# An antibody Fv against an actinomycete acyl dehydratase

The starting design is an antibody Fv whose heavy and light chains sit across a patch of strands and loops on the target, an acyl dehydratase from Actinomycetes.

Starting design: VH: QVQLVQSGAEVKKPGASVKVSCKASGYTFTNSNINWVRQAPGQGLEWMGWINTKGGTTNYAQKVQGRVTMTADTSTSTAYMDLRSLRSDDTAVYYCARLTYYEYGLIMDVWGQGTTVTVSS VL: DIVMTQTPLSLSVTPGQPASISCKSSQSLKNDIGIDYLYWYLQKPGQPPQLLIYKASERFSGVPDRFSGSGSGTDFTLKISRVEAEDVGIYYCMQDLQFPYTFGQGTKVEIK

Target: MTAVPRLTVTQDNEFWFAAAREGRLEIQRCSDCGALRHPPGPACPKCRSFKWDTVESSRRGTLHSWTVIHHPKDPSFDYPLAVGLIDLEEGIRIVADIAGVEHDRLRIGMELEVGFAEHAHGEILPQLRLPGGGAA

Every structure and binding outcome here is computed, not measured. Residues are numbered sequentially along each chain, not by an antibody scheme.

Heavy T30 and N31 hydrogen-bond through their backbones to target R29, while CDR-H2 meets target D32, D53 and T54. In CDR-H3, heavy Y101 and L106 cover the target loop from C33 to L36, and heavy Y104 rests against target G91. Light Y37 and D96 hold target K46, and light D32 pairs with target R48. Each variant is built on the best design so far, the incumbent, and compared with it.

## 1. Heavy T100K and light I33D

Neither heavy T100 in CDR-H3 nor light I33 in CDR-L1 touches the target steadily. What happens when both become charged?

Result: The pair is predicted to strengthen binding, and this variant becomes the incumbent. Light D33 grazes target P45 and K46, light N31 gains a hydrogen bond to the target K46 backbone, and heavy K100 has no steady contact. Aspartate may suit this basic patch, but neither change is tested alone.

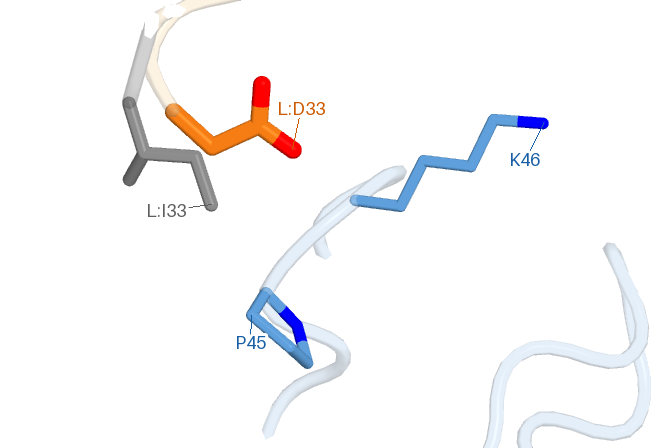
Light I33D beside target P45 and K46, with the old side chain gray, the new one orange and target residues blue. Here and below, any dashes link polar atoms that lie close in one sampled model; some don't hold up in repeat predictions, and the text doesn't count them.

## 2. Heavy N33K and light D33M

Heavy N33 in CDR-H1 brushes target R29 and G34, as light D33 does target P45 and K46. How do longer side chains fare?

Result: Predicted binding weakens sharply, so the incumbent stays. Heavy K33 hydrogen-bonds to the backbone of target S31 and D32, and light M33 lies against target P45. A positive charge near target R29, or the loss of a negative one near target K46, may outweigh these gains.

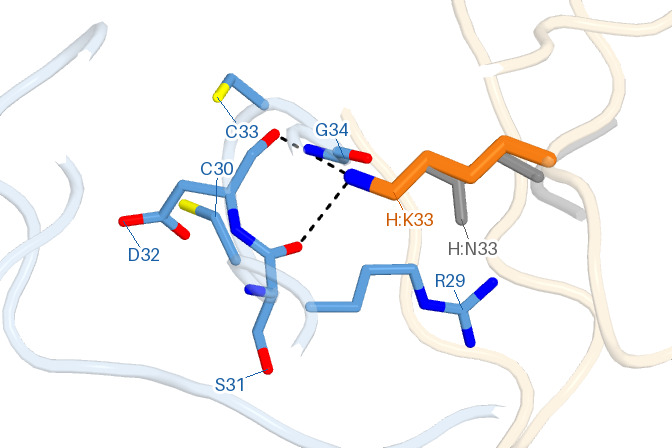
Heavy N33K with target residues R29 through G34.

## 3. Heavy Y102W

Heavy Y102 in CDR-H3 has no lasting target contact. What does a larger ring do?

Result: Predicted binding is about the same, and the change is not kept. Heavy W102 just reaches target E89 and G91, while heavy Y101 adds packing against target I92. These additions seem too modest to matter.

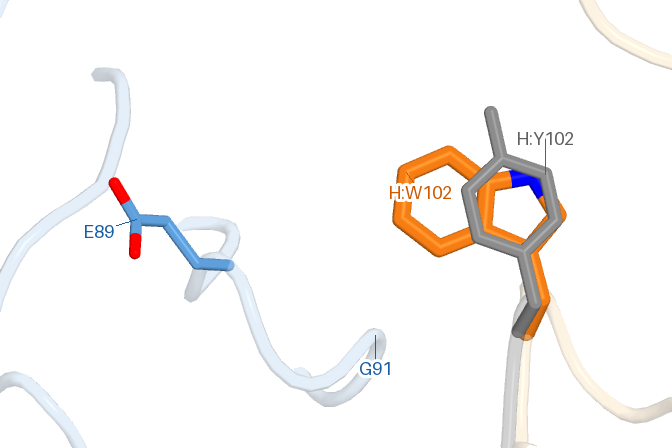
Heavy Y102W near target E89 and G91.

## 4. Heavy G55L, E103H and Y104D

Heavy E103 skims target G91, while heavy G55 in CDR-H2 and, by now, heavy Y104 lack steady contacts. What follows from replacing all three?

Result: The changes are predicted to strengthen binding and are all carried forward. Heavy L55 packs against target D53, heavy H103 still only skims target G91, and heavy D104 has no steady partner. The added packing may help, though the credit cannot be divided.

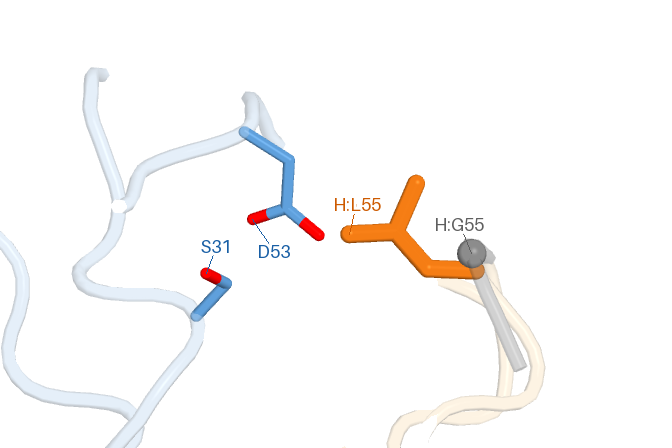
Heavy G55L with target S31 and D53.

## 5. Heavy L55Q, heavy Y101W and light D32E

Heavy L55 touches target D53, heavy Y101 covers target A35, L36 and G91, and light D32 forms a salt bridge with target R48. Do these replacements shift the balance?

Result: Modelled binding is essentially unchanged, and the incumbent remains. Each new residue keeps its predecessor's contacts. Heavy W101 adds a hydrogen bond to the target G91 backbone, and light E32 adds packing against target R48. These positions may tolerate substitutes that do the same job, although opposing effects could cancel.

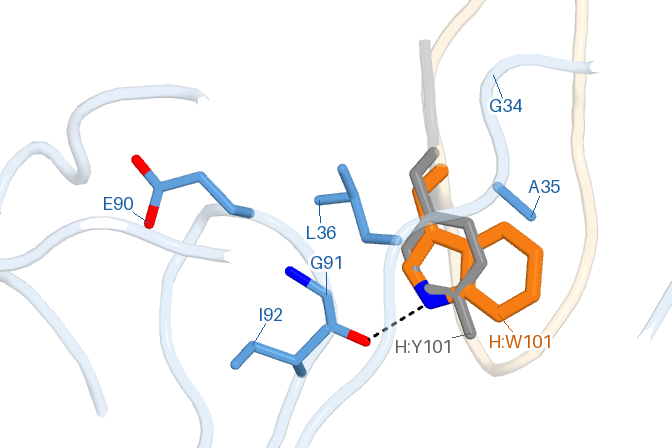
Heavy Y101W among target A35, L36, G91 and their neighbours.

## 6. Heavy N52Y, heavy T57Y and light Y37D

In CDR-H2, heavy N52 hydrogen-bonds to target D53 and heavy T57 grazes target S31. Light Y37 in CDR-L1 lies against target K46. What comes of adding two rings and removing another?

Result: The variant is predicted to weaken binding greatly and is dropped. It cannot be placed reliably on the target, so contacts offer no explanation. Crowding at CDR-H2 and loss of the light-chain ring are both possible causes.

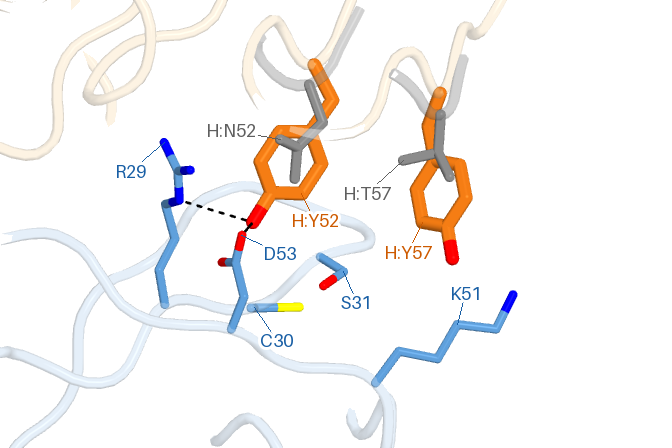
Heavy N52Y and T57Y with target residues including S31, K51 and D53.

## 7. Heavy N33T, heavy L106F and light Y37E

Heavy N33 lightly touches target R29 and G34. Heavy L106 nestles against target C33, G34, A35 and K46, sharing that lysine with light Y37. How does the interface take these changes?

Result: A large weakening of binding is predicted, and the incumbent stands. No dependable bound arrangement emerges. Phenylalanine may fit the leucine's space poorly, or glutamate may fail to replace the tyrosine's packing, but the effects cannot be separated.

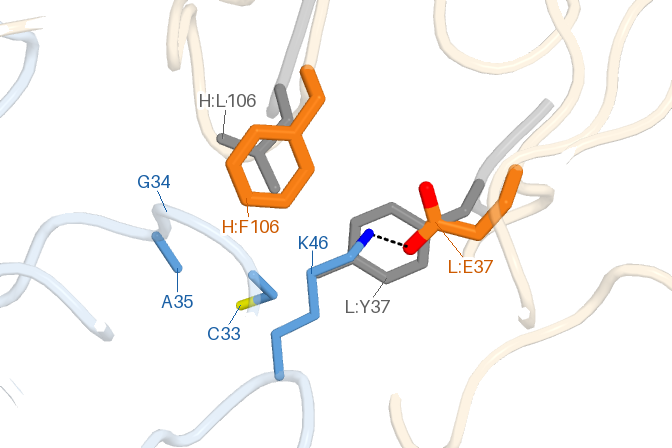
Heavy L106F and light Y37E with target C33, G34, A35 and K46.

## 8. Light Y37Q

The ring of light Y37 rests against target K46. What if glutamine takes its place, with nothing else altered?

Result: This change alone is predicted to weaken binding severely, so tyrosine stays. Light Q37 scarcely reaches target K46, and light N31 loses its hydrogen bond to that residue's backbone, although heavy N52 gains one to the target S31 backbone. The ring probably gives the lysine a broad supporting surface that a flexible polar side chain cannot. Its loss may also have contributed in variants 6 and 7.

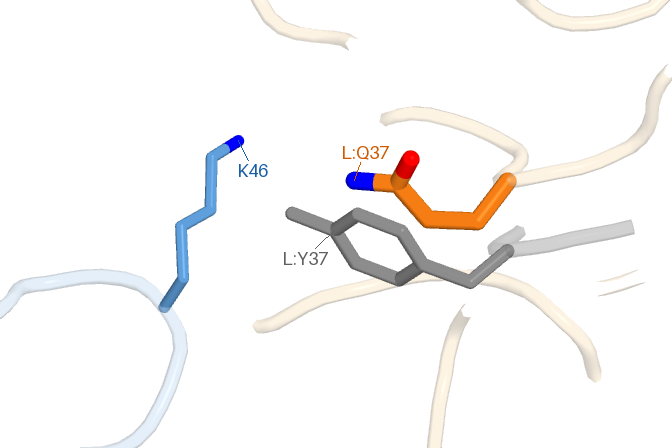
Light Y37Q beside target K46.

## 9. Heavy N31Y

Heavy N31 in CDR-H1 bonds through its backbone to target R29, packs against target V55 and hydrogen-bonds to the target E56 backbone. How does tyrosine compare?

Result: Binding is predicted to weaken greatly, and the change is discarded. Heavy Y31 keeps those contacts and adds packing against target E56, while heavy Y101 gains a hydrogen bond to the target L36 backbone. However, heavy N52 and L55 lose their contacts with target D53, and heavy K54 loses a hydrogen bond to target T54. The bulky ring may shift neighbouring CDR-H2 on the target.

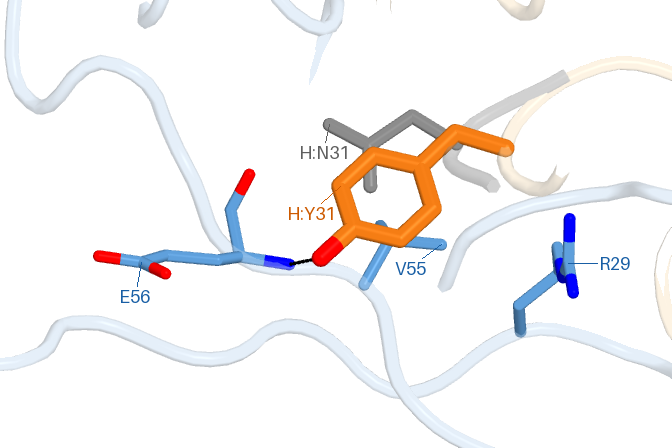
Heavy N31Y with target R29, V55 and E56.

## 10. Heavy Y101T and light D96Y

Heavy Y101 spans target A35, L36 and G91. Light D96 in CDR-L3 holds target K46 by a salt bridge and a backbone hydrogen bond. What is the effect of shrinking one and neutralizing the other?

Result: Together they are predicted to weaken binding, and neither is kept. Heavy T101 contacts only target L36, through packing and a hydrogen bond to its backbone. Light Y96 keeps the backbone bond but loses the salt bridge. Elsewhere, heavy L99 replaces heavy L106 against target G34, light L97 bonds to target K46, and heavy N31 lets go of target R29. The lost ring, the lost charge or both could be responsible.

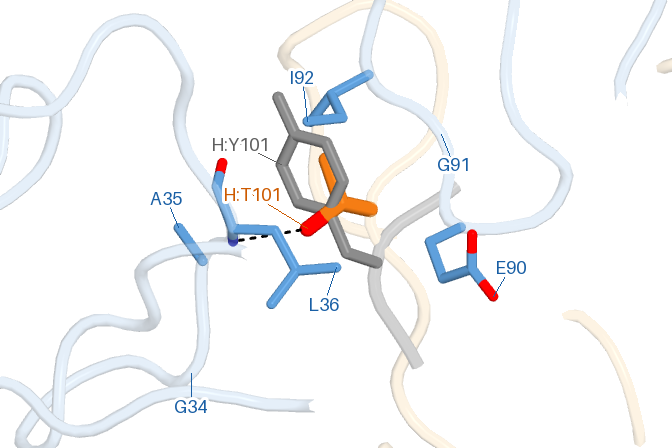
Heavy Y101T with target G34 to L36 and E90 to I92.

## 11. Heavy N31V, heavy N33Q and light Y37D

Heavy N31 engages target R29, V55 and E56, heavy N33 brushes target R29 and G34, and light Y37 supports target K46. Where does this combination lead?

Result: Predicted binding is far weaker, leaving the incumbent in place. The modelled complex is too uncertain for its contacts to be read. Given variant 8, losing light Y37 is a plausible cause, though the heavy changes may contribute.

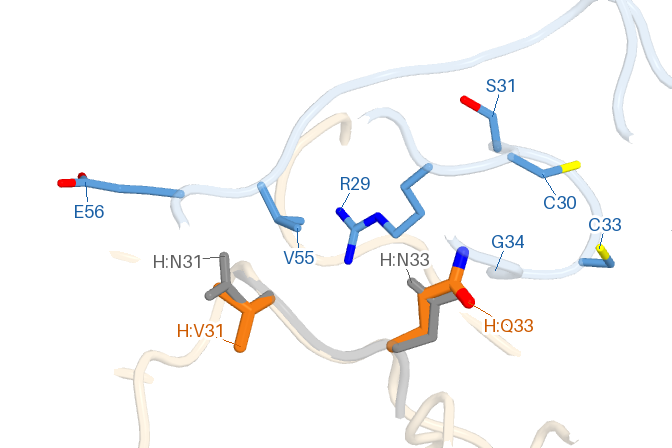
Heavy N31V and N33Q with target residues including R29, G34, V55 and E56.

## 12. Heavy L106W and light Y37Q

Both old residues touch target K46, and heavy L106 also covers target C33 to A35. What happens when the heavy chain gains a ring as the light chain loses one?

Result: The pair is predicted to weaken binding steeply and is set aside. No trustworthy placement is found. Light Y37Q was already costly alone, and tryptophan evidently does not rescue it, though its own effect remains unknown.

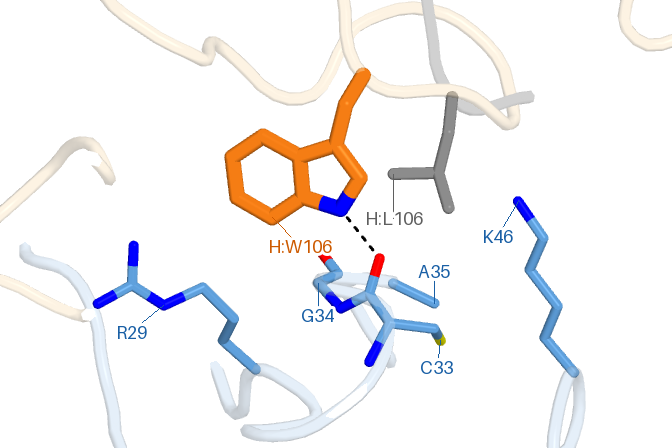
Heavy L106W with target R29, C33, G34, A35 and K46.

## 13. Heavy N31H

Heavy N31 sits against target R29, V55 and E56. How does histidine, a smaller ring than tyrosine, do here?

Result: It is predicted to weaken binding, less severely than tyrosine, and asparagine is retained. Heavy H31 preserves the local contacts and adds packing against target E56, while heavy N52 loses its hydrogen bond to target D53. The two single changes suggest that the penalty grows with bulk at this position.

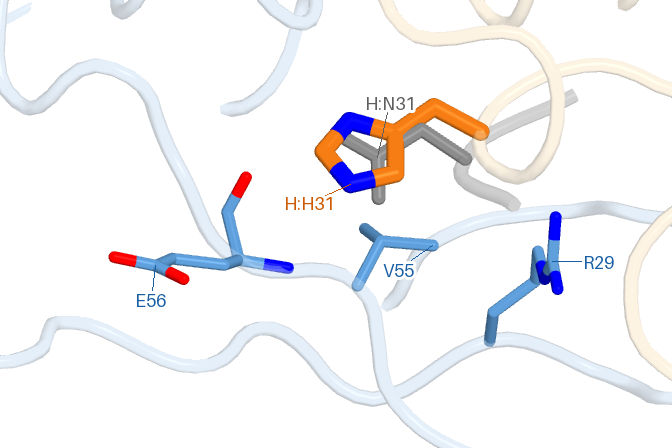
Heavy N31H beside target R29, V55 and E56.

## 14. Heavy Y102W

Heavy Y102 still lacks a steady contact, but the incumbent has acquired heavy L55, H103 and D104 since variant 3. What does tryptophan do in this setting?

Result: This time it is predicted to strengthen binding, and it joins the incumbent. Heavy W102 now packs against target G91, perhaps because its altered neighbours let the broad ring settle onto the glycine's exposed backbone. The bond from heavy N52 to target D53 disappears here too, so that loss alone is unlikely to explain variants 9 and 13.

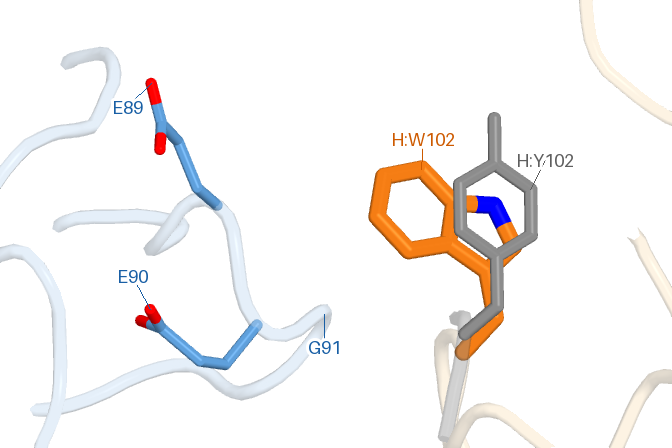
Heavy Y102W with target E89, E90 and G91.

## 15. Heavy K100R and L106S

Heavy K100 now hydrogen-bonds to the target E89 backbone, and heavy L106 lies against target C33, G34, A35 and K46. How do arginine and serine compare?

Result: The variant is predicted to weaken binding by a wide margin and is not adopted. Heavy R100 keeps the hydrogen bond, whereas heavy S106 only grazes target C33 and K46. Lost hydrophobic packing is the likelier cause, although the serine is not tested alone.

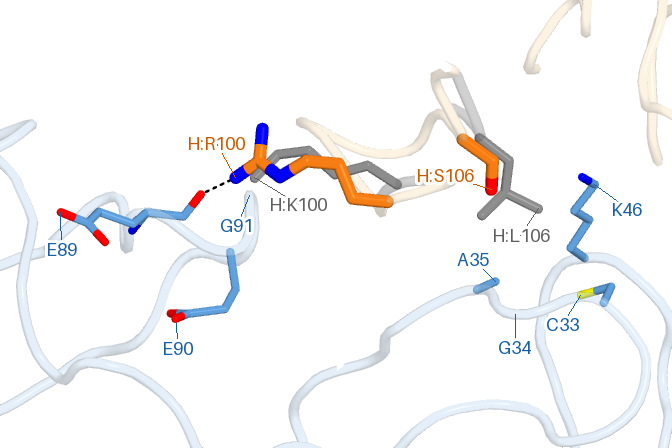
Heavy L106S and K100R with target C33 to A35, K46 and E89 to G91.

## The final design

The best design overall is variant 14: VH: QVQLVQSGAEVKKPGASVKVSCKASGYTFTNSNINWVRQAPGQGLEWMGWINTKLGTTNYAQKVQGRVTMTADTSTSTAYMDLRSLRSDDTAVYYCARLKYWHDGLIMDVWGQGTTVTVSS VL: DIVMTQTPLSLSVTPGQPASISCKSSQSLKNDDGIDYLYWYLQKPGQPPQLLIYKASERFSGVPDRFSGSGSGTDFTLKISRVEAEDVGIYYCMQDLQFPYTFGQGTKVEIK

It carries heavy G55L, T100K, Y102W, E103H and Y104D, plus light I33D. It is predicted to bind far more strongly than the start, with moderate confidence in the modelled interface. Heavy H103 now packs against target D87 and G91 and forms a backbone-to-backbone hydrogen bond with the latter, while heavy Y101 also reaches target I92.

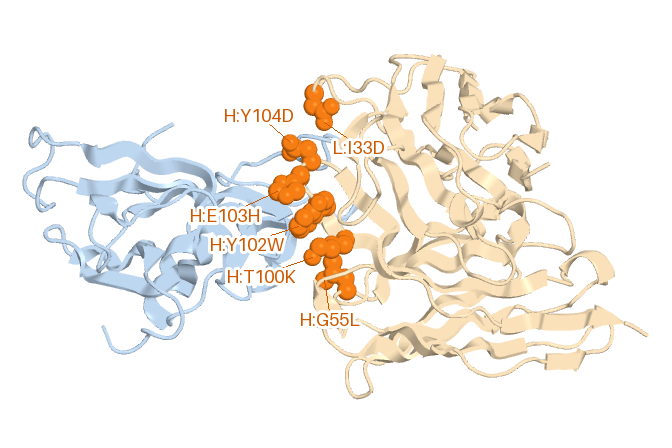
The whole final complex, with the target pale blue, the binder pale orange and side chains that differ from the start as orange spheres.

## What this target wants

Around target K46 and R48, the predictions favor aromatic packing together with acidic partners: tyrosine at light 37 and carboxylates at light 96 and 32. Against target C33 to A35, they favor a medium-sized hydrophobic residue, leucine, at heavy 106. Of these positions, only light 37 is tested alone.

Near target G91, they favor a run of rings in CDR-H3: tyrosine or possibly tryptophan at heavy 101, and tryptophan at heavy 102 when heavy L55, H103 and D104 are present. Beside target R29, V55 and E56, they favor the compact asparagine at heavy 31.

The predictions argue against rings at heavy 31 and against trading light Y37 for a smaller polar residue. Less directly, they discourage shrinking or enlarging heavy L106, and placing lysine at heavy 33.